# Reading a nanobody interface, one change at a time

A histidine sits on a helix of the target, a muconolactone isomerase domain-containing protein from a Myxococcales bacterium. That helix, the neighboring strands and an arginine-bearing loop form the site for a 124-residue nanobody.

Target sequence: MRFLVISRQKPGLNDTQKQGLYQAVTAFHTNPGAVKVEADYALADRSGSYSVVDVPDRATLDAKMAAFAPFVTTEVLEVMPAAQG

Starting nanobody: QVQLQESGGGLVQAGDSLRLSCAASGRTDSIKLMGWFRQAPGKEREFVAGIIRSFGVTHYADFVKGRFTISRDNVKNTVYLQMNSLKPEDTAVYYCAAIARVYDSGAYRPEPYWGQGTQVTVSS

The two are predicted to dock like this:
């Protein structure tokens, strides 16, 4: 299943919470598990990211995204290739 | 691929400041994280400071105690380590590191990259 994941940093994070976000991002990049990142982009103002991921199911994605919930808001949209071949 | 080049090391006295720079080149748009590690002779390489691209947040090892600051130039693909109140125990080779996404077999995989290091020597 392929998803567009839109993540934005919550307003008003203190320094401890920002360190927590750093650790969550680092942990994901070190061990993404079954989440295959097909594309991602940082927003130019550094407020968040847009990612396209391929995962076995929605539950796998939700489990990985749980670590970010204290620090970011997330929108998840199921997507498909625009062209058929 | 990504290449990292450190600069700004040297010999200084205890209490002095130094600013290290790390210039990234190549496919720098693939970089997710950048940071600094250090290695003293006969010791293991240890984390000093890091910065993530997407959220602009930073992290420091406990021994930094507010003496070092990592920053990034938004126009350049360069990160800096401002080192203040240097101590003899800060003597080490300082390495720039990055984690980038590398395209392999139809997917992106995280891949670490290292610079060659810059020597910082702090005399008492």
């Amino acid at each position: 299943m392929r998803f567009l994941v839109i993540s934005r940093q919550k307003p008003g994070l203190n320094d401890t919470q920002k360190q927590g976000l750093y650790q969550a991002v680092t942990a994901f990049h070190t061990n993404p598990g079954a989440v295959k990142v097909e594309a991602d982009y940082a927003l130019a103002d550094r407020s968040g990211s847009y990612s396209v991921v391929d995962v076995p199911d929605r539950a796998t994605l939700d489990a990985k995204m749980a670590a970010f919930a204290p620090f970011v808001t997330t929108e998840v949209l199921e997507v498909m290739p625009a062209a058929q071949g | 691929q990504v290449q990292l080049q450190e600069s700004g090391g040297g010999l200084v006295q205890a209490g002095d400041s130094l600013r290290l720079s790390c210039a990234a080149s190549g496919r720098t748009d693939s970089i997710k994280l950048m940071g600094w590690f250090r290695q003293a002779p006969g010791k293991e390489r240890e984390f000093v400071a890091g910065i993530i691209r997407s959220f602009g947040v930073t992290h420091y090892a406990d021994f930094v105690k507010g003496r070092f600051t990592i920053s990034r130039d938004n126009v350049k693909n360069t990160v800096y380590l401002q080192m203040n109140s240097l101590k003899p125990e800060d003597t080490a080779v300082y390495y720039c590191a990055a984690i980038a996404r590398v395209y392999d077999s139809g997917a992106y995989r995280p891949e670490p990259y290292w610079g060659q290091g810059t020597q910082v020597t702090v005399s008492s």

Every structure and outcome here is computed by modelling, and none is measured. Residues are numbered sequentially along each chain, without an antibody numbering scheme.

At the start, the binder's CDR1 pairs K32 with target D40, CDR2 lies against target Y22 and its neighbors, and CDR3 reaches target H29, E38 and D40. All changes are to the binder. Each design is made from and compared with the working design, the best so far.

## Design 1

In CDR2, G50 grazes target Y22 and S54 packs against target A42. What do G50L and S54R do?

Prediction: The pair underperforms in silico, with no reliable pose to show new contacts. Both side chains grow considerably, so crowding is plausible, though either could be responsible.

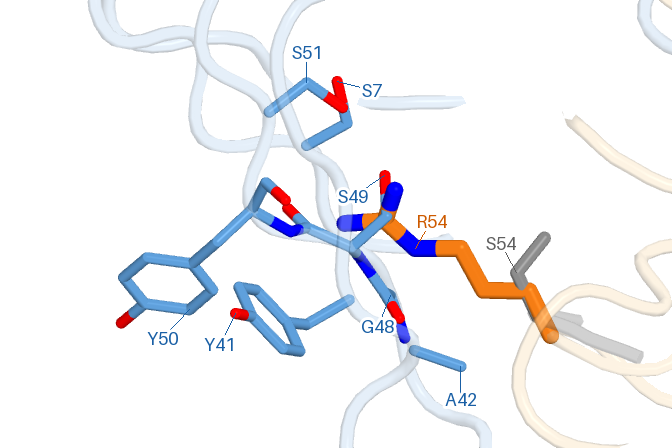
S54R near target A42, G48 and S49, overlaid on the earlier pose, with the old side chain gray, the new one orange and target residues blue. Here and below, any dashes link polar atoms that lie close in one sampled model; the discussion ignores those that don't recur across predictions.

## Design 2

What if the same positions, beside target Y22 and A42, take G50V and S54Q instead?

Prediction: This design is disfavored by the calculation, and its placement is uncertain. Valine and glutamine are smaller than leucine and arginine, but even a short branch may be too much where glycine sits.

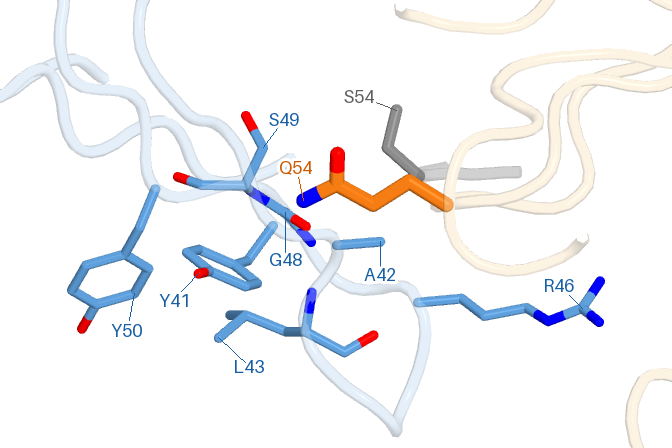
S54Q overlaid on the earlier pose, near target A42, R46 and G48.

## Design 3

CDR2's F55 lies among target Q9, L21, V25, G48 and V72, while CDR3's Y108 rests on target E38. How do F55N and Y108H fare?

Prediction: The design is predicted to bind worse, and no dependable pose emerges. A small amide may suit the largely nonpolar surroundings of F55 poorly, but the histidine's share is unknown.

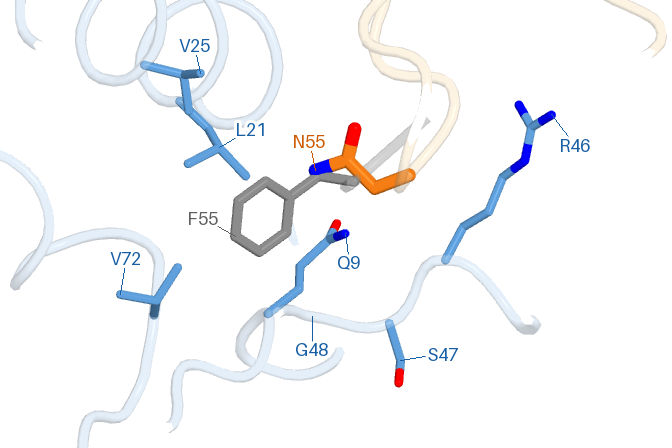
F55N overlaid on the earlier pose, among target Q9, L21, V25, G48 and V72.

## Design 4

In CDR2, G56 barely reaches target R46, and V57 contacts target K18, L21 and Y22. What follows from G56D and V57L?

Prediction: The pair outperforms in silico by a wide margin, and both changes enter the working design. D56 forms a salt bridge with target R46, while L57 covers the same helix residues as valine. Binder F55 trades target L21 and V25 for S49. Fuller helix packing and a partner for the arginine could each help, but their effects are not separated.

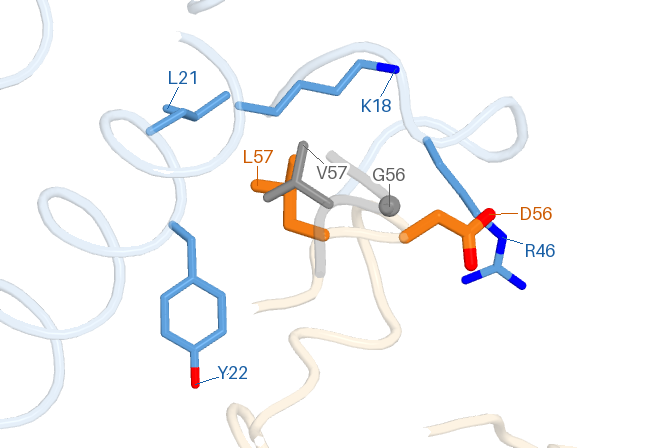
V57L and G56D with target K18, L21, Y22 and R46.

## Design 5

F55 now touches target A42, G48 and S49. Y108 packs on target V37 and E38 and shares a backbone hydrogen bond with V37. What is the effect of F55L with Y108N?

Prediction: The calculation finds little difference, so the working design stays. L55 retains only target G48, while N108 moves to target P32 and K36 and bonds to the V35 backbone. Binder R101 loses its salt bridge to target D40 but gains a hydrogen bond to H29. These losses and gains may cancel.

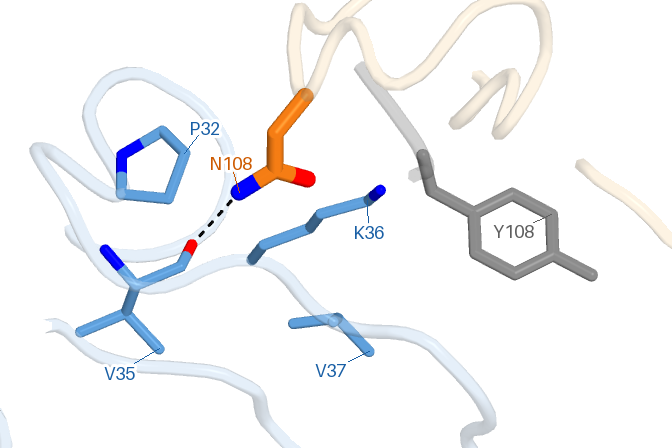
Y108N near target P32, V35, K36 and V37, with the old binder overlaid on the new pose.

## Design 6

CDR2's I52 packs against target Y22, V25 and T26, and F55 against target A42, G48 and S49. Where do I52L and F55T lead?

Prediction: Modelled binding is much worse. L52 keeps target Y22 and V25 but misses T26, and T55 only brushes target R46. Threonine is probably too short to replace the ring's packing, although leucine's different branching may also matter.

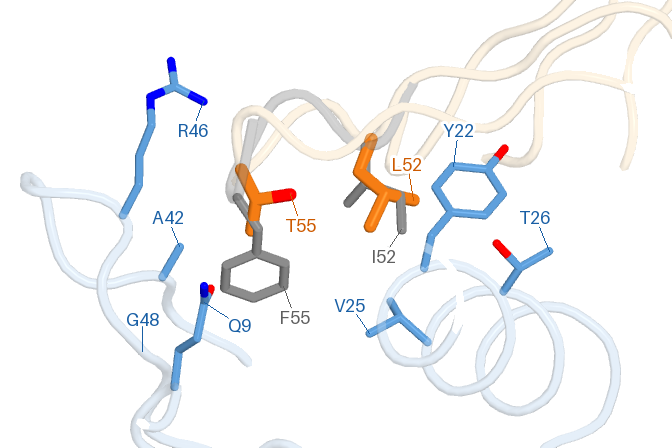
I52L and F55T with target Y22, V25, T26, A42, R46 and G48.

## Design 7

R101, in CDR3, lies against target D40 and makes a salt bridge with it. What does R101W do?

Prediction: The calculation strongly favors it, and W101 joins the working design. Tryptophan packs against target F28, H29, V37 and D40 and donates a hydrogen bond to the H29 backbone. Its broad, rigid ring spans helix and strand, which appears to be worth more than the lost charge pair.

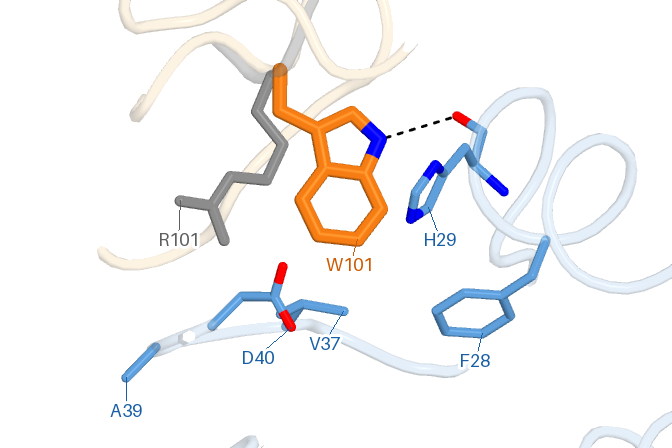
R101W among target F28, H29, V37 and D40.

## Design 8

Y108 runs along target V37, E38 and A39, with a backbone bond to V37. Nearby in CDR3, P110 rests on target T30 and P32. How do Y108L and P110A compare?

Prediction: They underperform badly in silico. L108 preserves the tyrosine's contacts, whereas A110 leaves target T30 and P32 for H29. Binder L33 also loses target T26 and H29. Proline may hold the loop in shape against the helix end, though its change is not isolated.

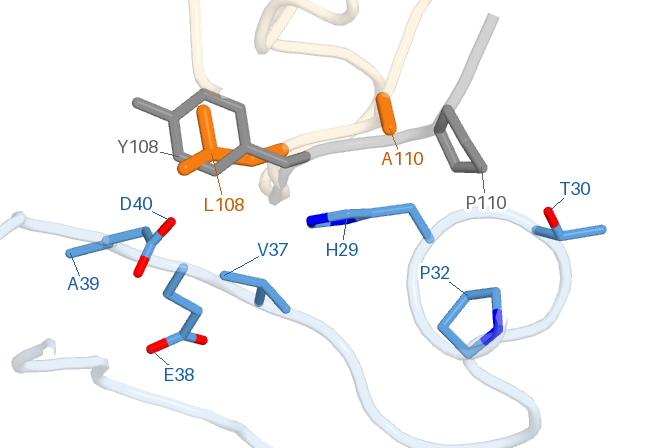
Y108L and P110A with target H29, T30, P32, V37, E38 and A39.

## Design 9

G50 lies at the edge of target Y22, and D56 is salt-bridged to target R46. What happens with G50E and D56S?

Prediction: The design is heavily disfavored and has no trustworthy pose. Serine cannot make the salt bridge, but the long, charged glutamate is also suspect, since the earlier enlargements at position 50 came with uncertain poses too.

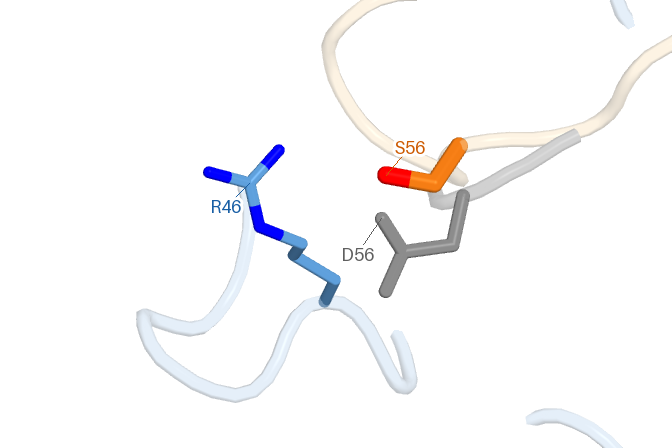
D56S overlaid on the earlier pose, beside target R46.

## Design 10

With G50 still skimming target Y22 and Y108 lying along target V37, E38 and A39, what comes of G50S and Y108N?

Prediction: Binding is predicted to be worse. S50 hydrogen-bonds to target Y22, and N108 bonds to the target V37 backbone but gives up the strand packing. Y108N was also part of the neutral design 5, so the cost may come from serine, or from losing tyrosine in this altered CDR3.

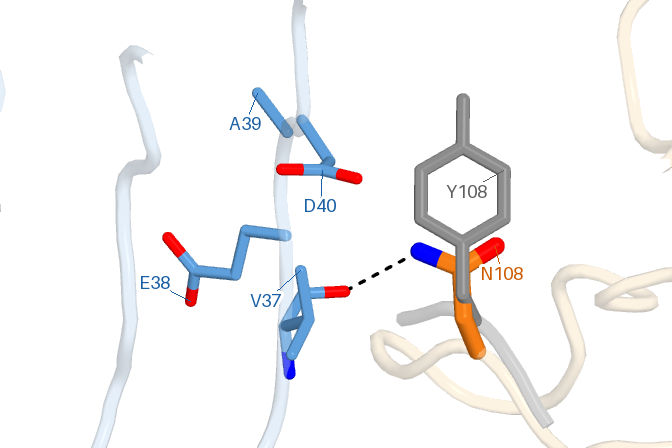
Y108N beside target V37, E38, A39 and D40.

## Design 11

G50 has only a glancing contact with target Y22, while P110 sits against target T30 and P32. What do G50T and P110F bring?

Prediction: The pair falls far behind in silico, and the binder cannot be placed with confidence. Threonine may crowd position 50, while phenylalanine adds bulk and removes proline's backbone restraint. Either could upset the fit.

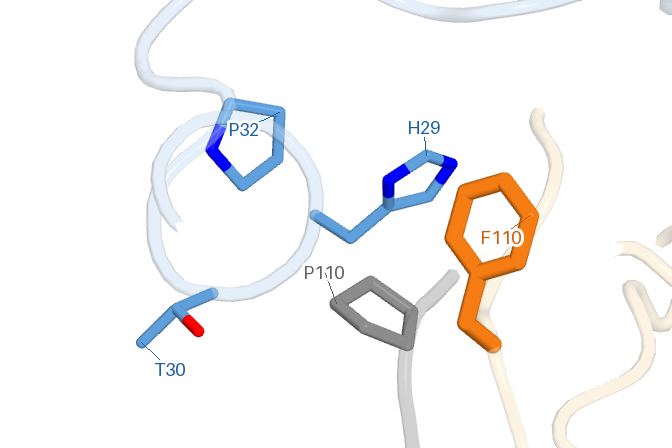
P110F with target H29, T30 and P32.

## Design 12

W101 contacts target F28, H29, V37 and D40 and bonds to the H29 backbone. How does W101N fare?

Prediction: This single change is predicted to bind far worse. N101 scarcely reaches target D40, and the other contacts disappear. Together with design 7, this suggests that the position needs a broad packing surface, which neither a short amide nor a flexible arginine supplies.

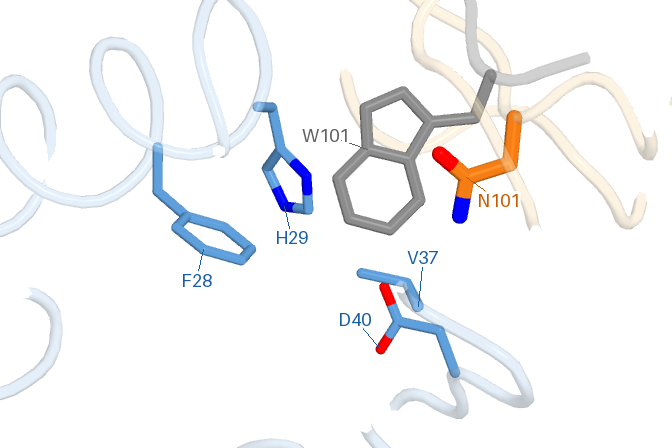
W101N with target F28, H29, V37 and D40.

## Design 13

S54 now lightly touches target A42 and R46. What difference does S54I make?

Prediction: The design is about level in silico, and serine stays. I54 comes near target V25, H29, A42, R46, G48 and S49 without packing firmly, while binder F55 exchanges partners. There seems to be room here but little reward for filling it, which shifts suspicion in designs 1 and 2 toward position 50.

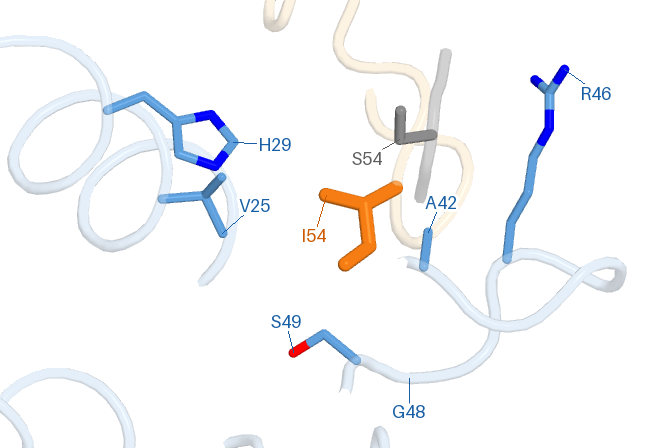
S54I among target V25, H29, A42, R46, G48 and S49.

## Design 14

D56 both packs against target R46 and pairs with its charge. What is the result of D56N?

Prediction: Predicted binding is essentially unchanged, and aspartate is retained. N56 keeps the packing without the salt bridge, and binder T58 and H59 gain hydrogen bonds to target Q19. The charge appears dispensable, so the gain in design 4 may owe more to packing at 56 or 57.

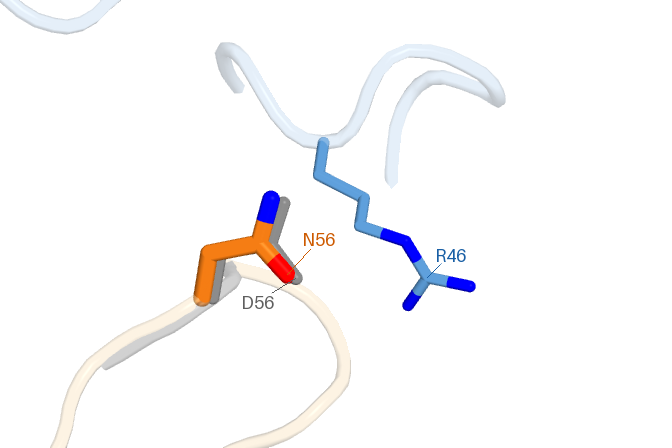
D56N beside target R46.

## Design 15

CDR2's R53 packs on target R46 and makes a backbone hydrogen bond to it, bringing like charges close together. What does R53N do?

Prediction: The calculation shows no clear preference, so the change is not kept. N53 hardly contacts target R46, while binder H59 gains a bond to target Q19. Relief of charge repulsion may be offset by the lost packing and backbone bond.

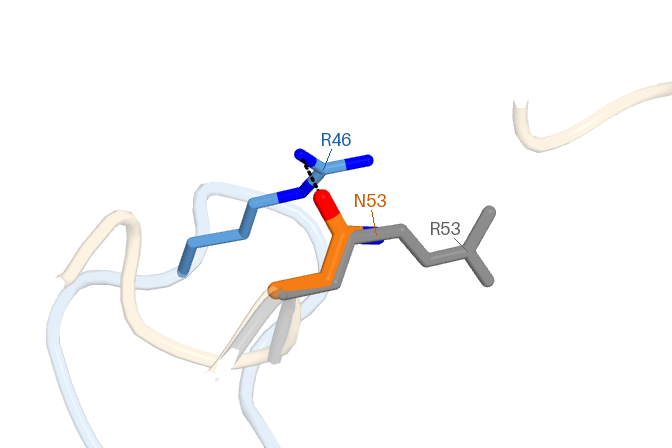
R53N beside target R46.

## Design 16

L57 packs against target L21 and Y22, and its CDR2 neighbor T58 just reaches Y22. How do L57K and T58L perform?

Prediction: They are strongly disfavored by the calculation, which settles on no reliable pose. Lysine would put a positive charge on a nonpolar patch near target K18. That is a plausible cause, though T58L could contribute.

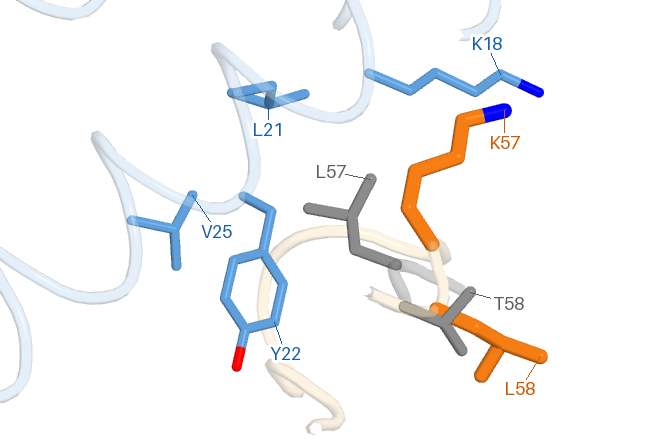
L57K and T58L overlaid on the earlier pose, near target K18, L21, Y22 and V25.

## Design 17

CDR1's L33 packs on target T26 and H29, and R53 still lies against target R46. What follows from L33N and R53L?

Prediction: The pair is predicted to bind better, and both changes are carried forward. N33 hydrogen-bonds to target T26 and H29, matching their polar character. L53 keeps the backbone bond to target R46 without the like charge, and binder S54 adds another. The neutral R53N result suggests that removing the charge is not enough, but neither new change is tested alone.

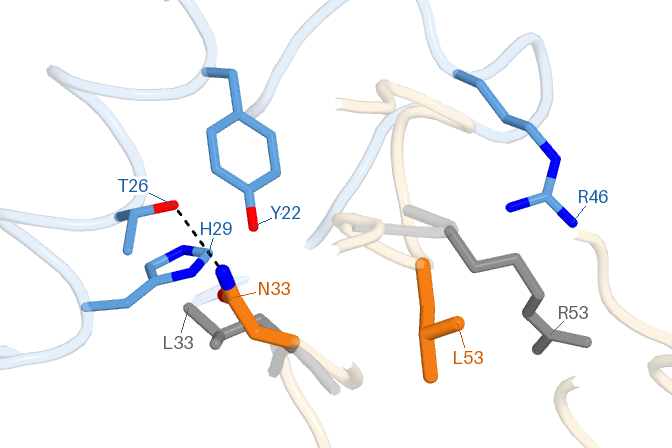
L33N and R53L with target Y22, T26, H29 and R46.

## Design 18

S54 makes a backbone hydrogen bond with target R46, and Y108 still lines target V37, E38 and A39. What do S54D and Y108T do?

Prediction: The result is roughly a tie in silico, leaving the working design in place. D54 keeps the backbone bond and packs on target A42, but approaches the like-charged target D40. T108 bonds to the target V37 backbone and loses the strand packing. The contacts do not fully explain why these losses cost so little.

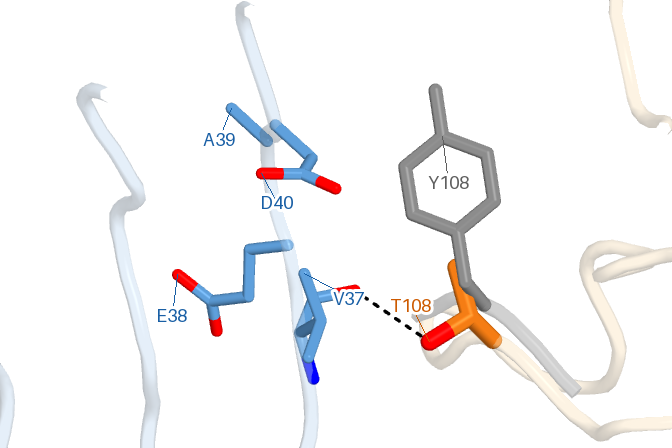
Y108T beside target V37, E38, A39 and D40.

## The final design

The best overall is design 17, which carries L33N, R53L, G56D, V57L and R101W. Its interface is modelled with confidence, and it is predicted to bind far better than the starting nanobody.

Final nanobody: QVQLQESGGGLVQAGDSLRLSCAASGRTDSIKNMGWFRQAPGKEREFVAGIILSFDLTHYADFVKGRFTISRDNVKNTVYLQMNSLKPEDTAVYYCAAIAWVYDSGAYRPEPYWGQGTQVTVSS

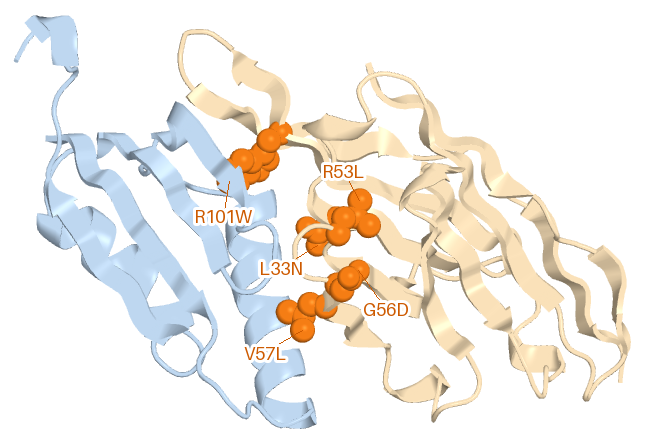
The final complex, with the target pale blue, the binder pale orange and side chains that differ from the start as orange spheres.

## What this target wants

The predictions most clearly favor a large aromatic residue at binder position 101, where tryptophan spans target F28, H29, V37 and D40. Around it, the favored design has K32 paired with target D40, a polar N33 bonding to target T26 and H29, and P110 against target T30 and P32. Y108 lines the target strand, though smaller residues there are sometimes tolerated.

In CDR2, the predictions favor nonpolar I52 and L57 against the helix around target Y22, with phenylalanine or perhaps leucine at 55. Target R46 is met by backbone bonds from binder positions 53 and 54 and by aspartate at 56, where asparagine does about as well. Position 54 accepts some variety.

The calculation argues most directly against a short polar residue at 101. It also disfavors every design that replaces G50 or P110, puts a small polar residue at 55, or places lysine at 57, although each of those changes comes paired with another.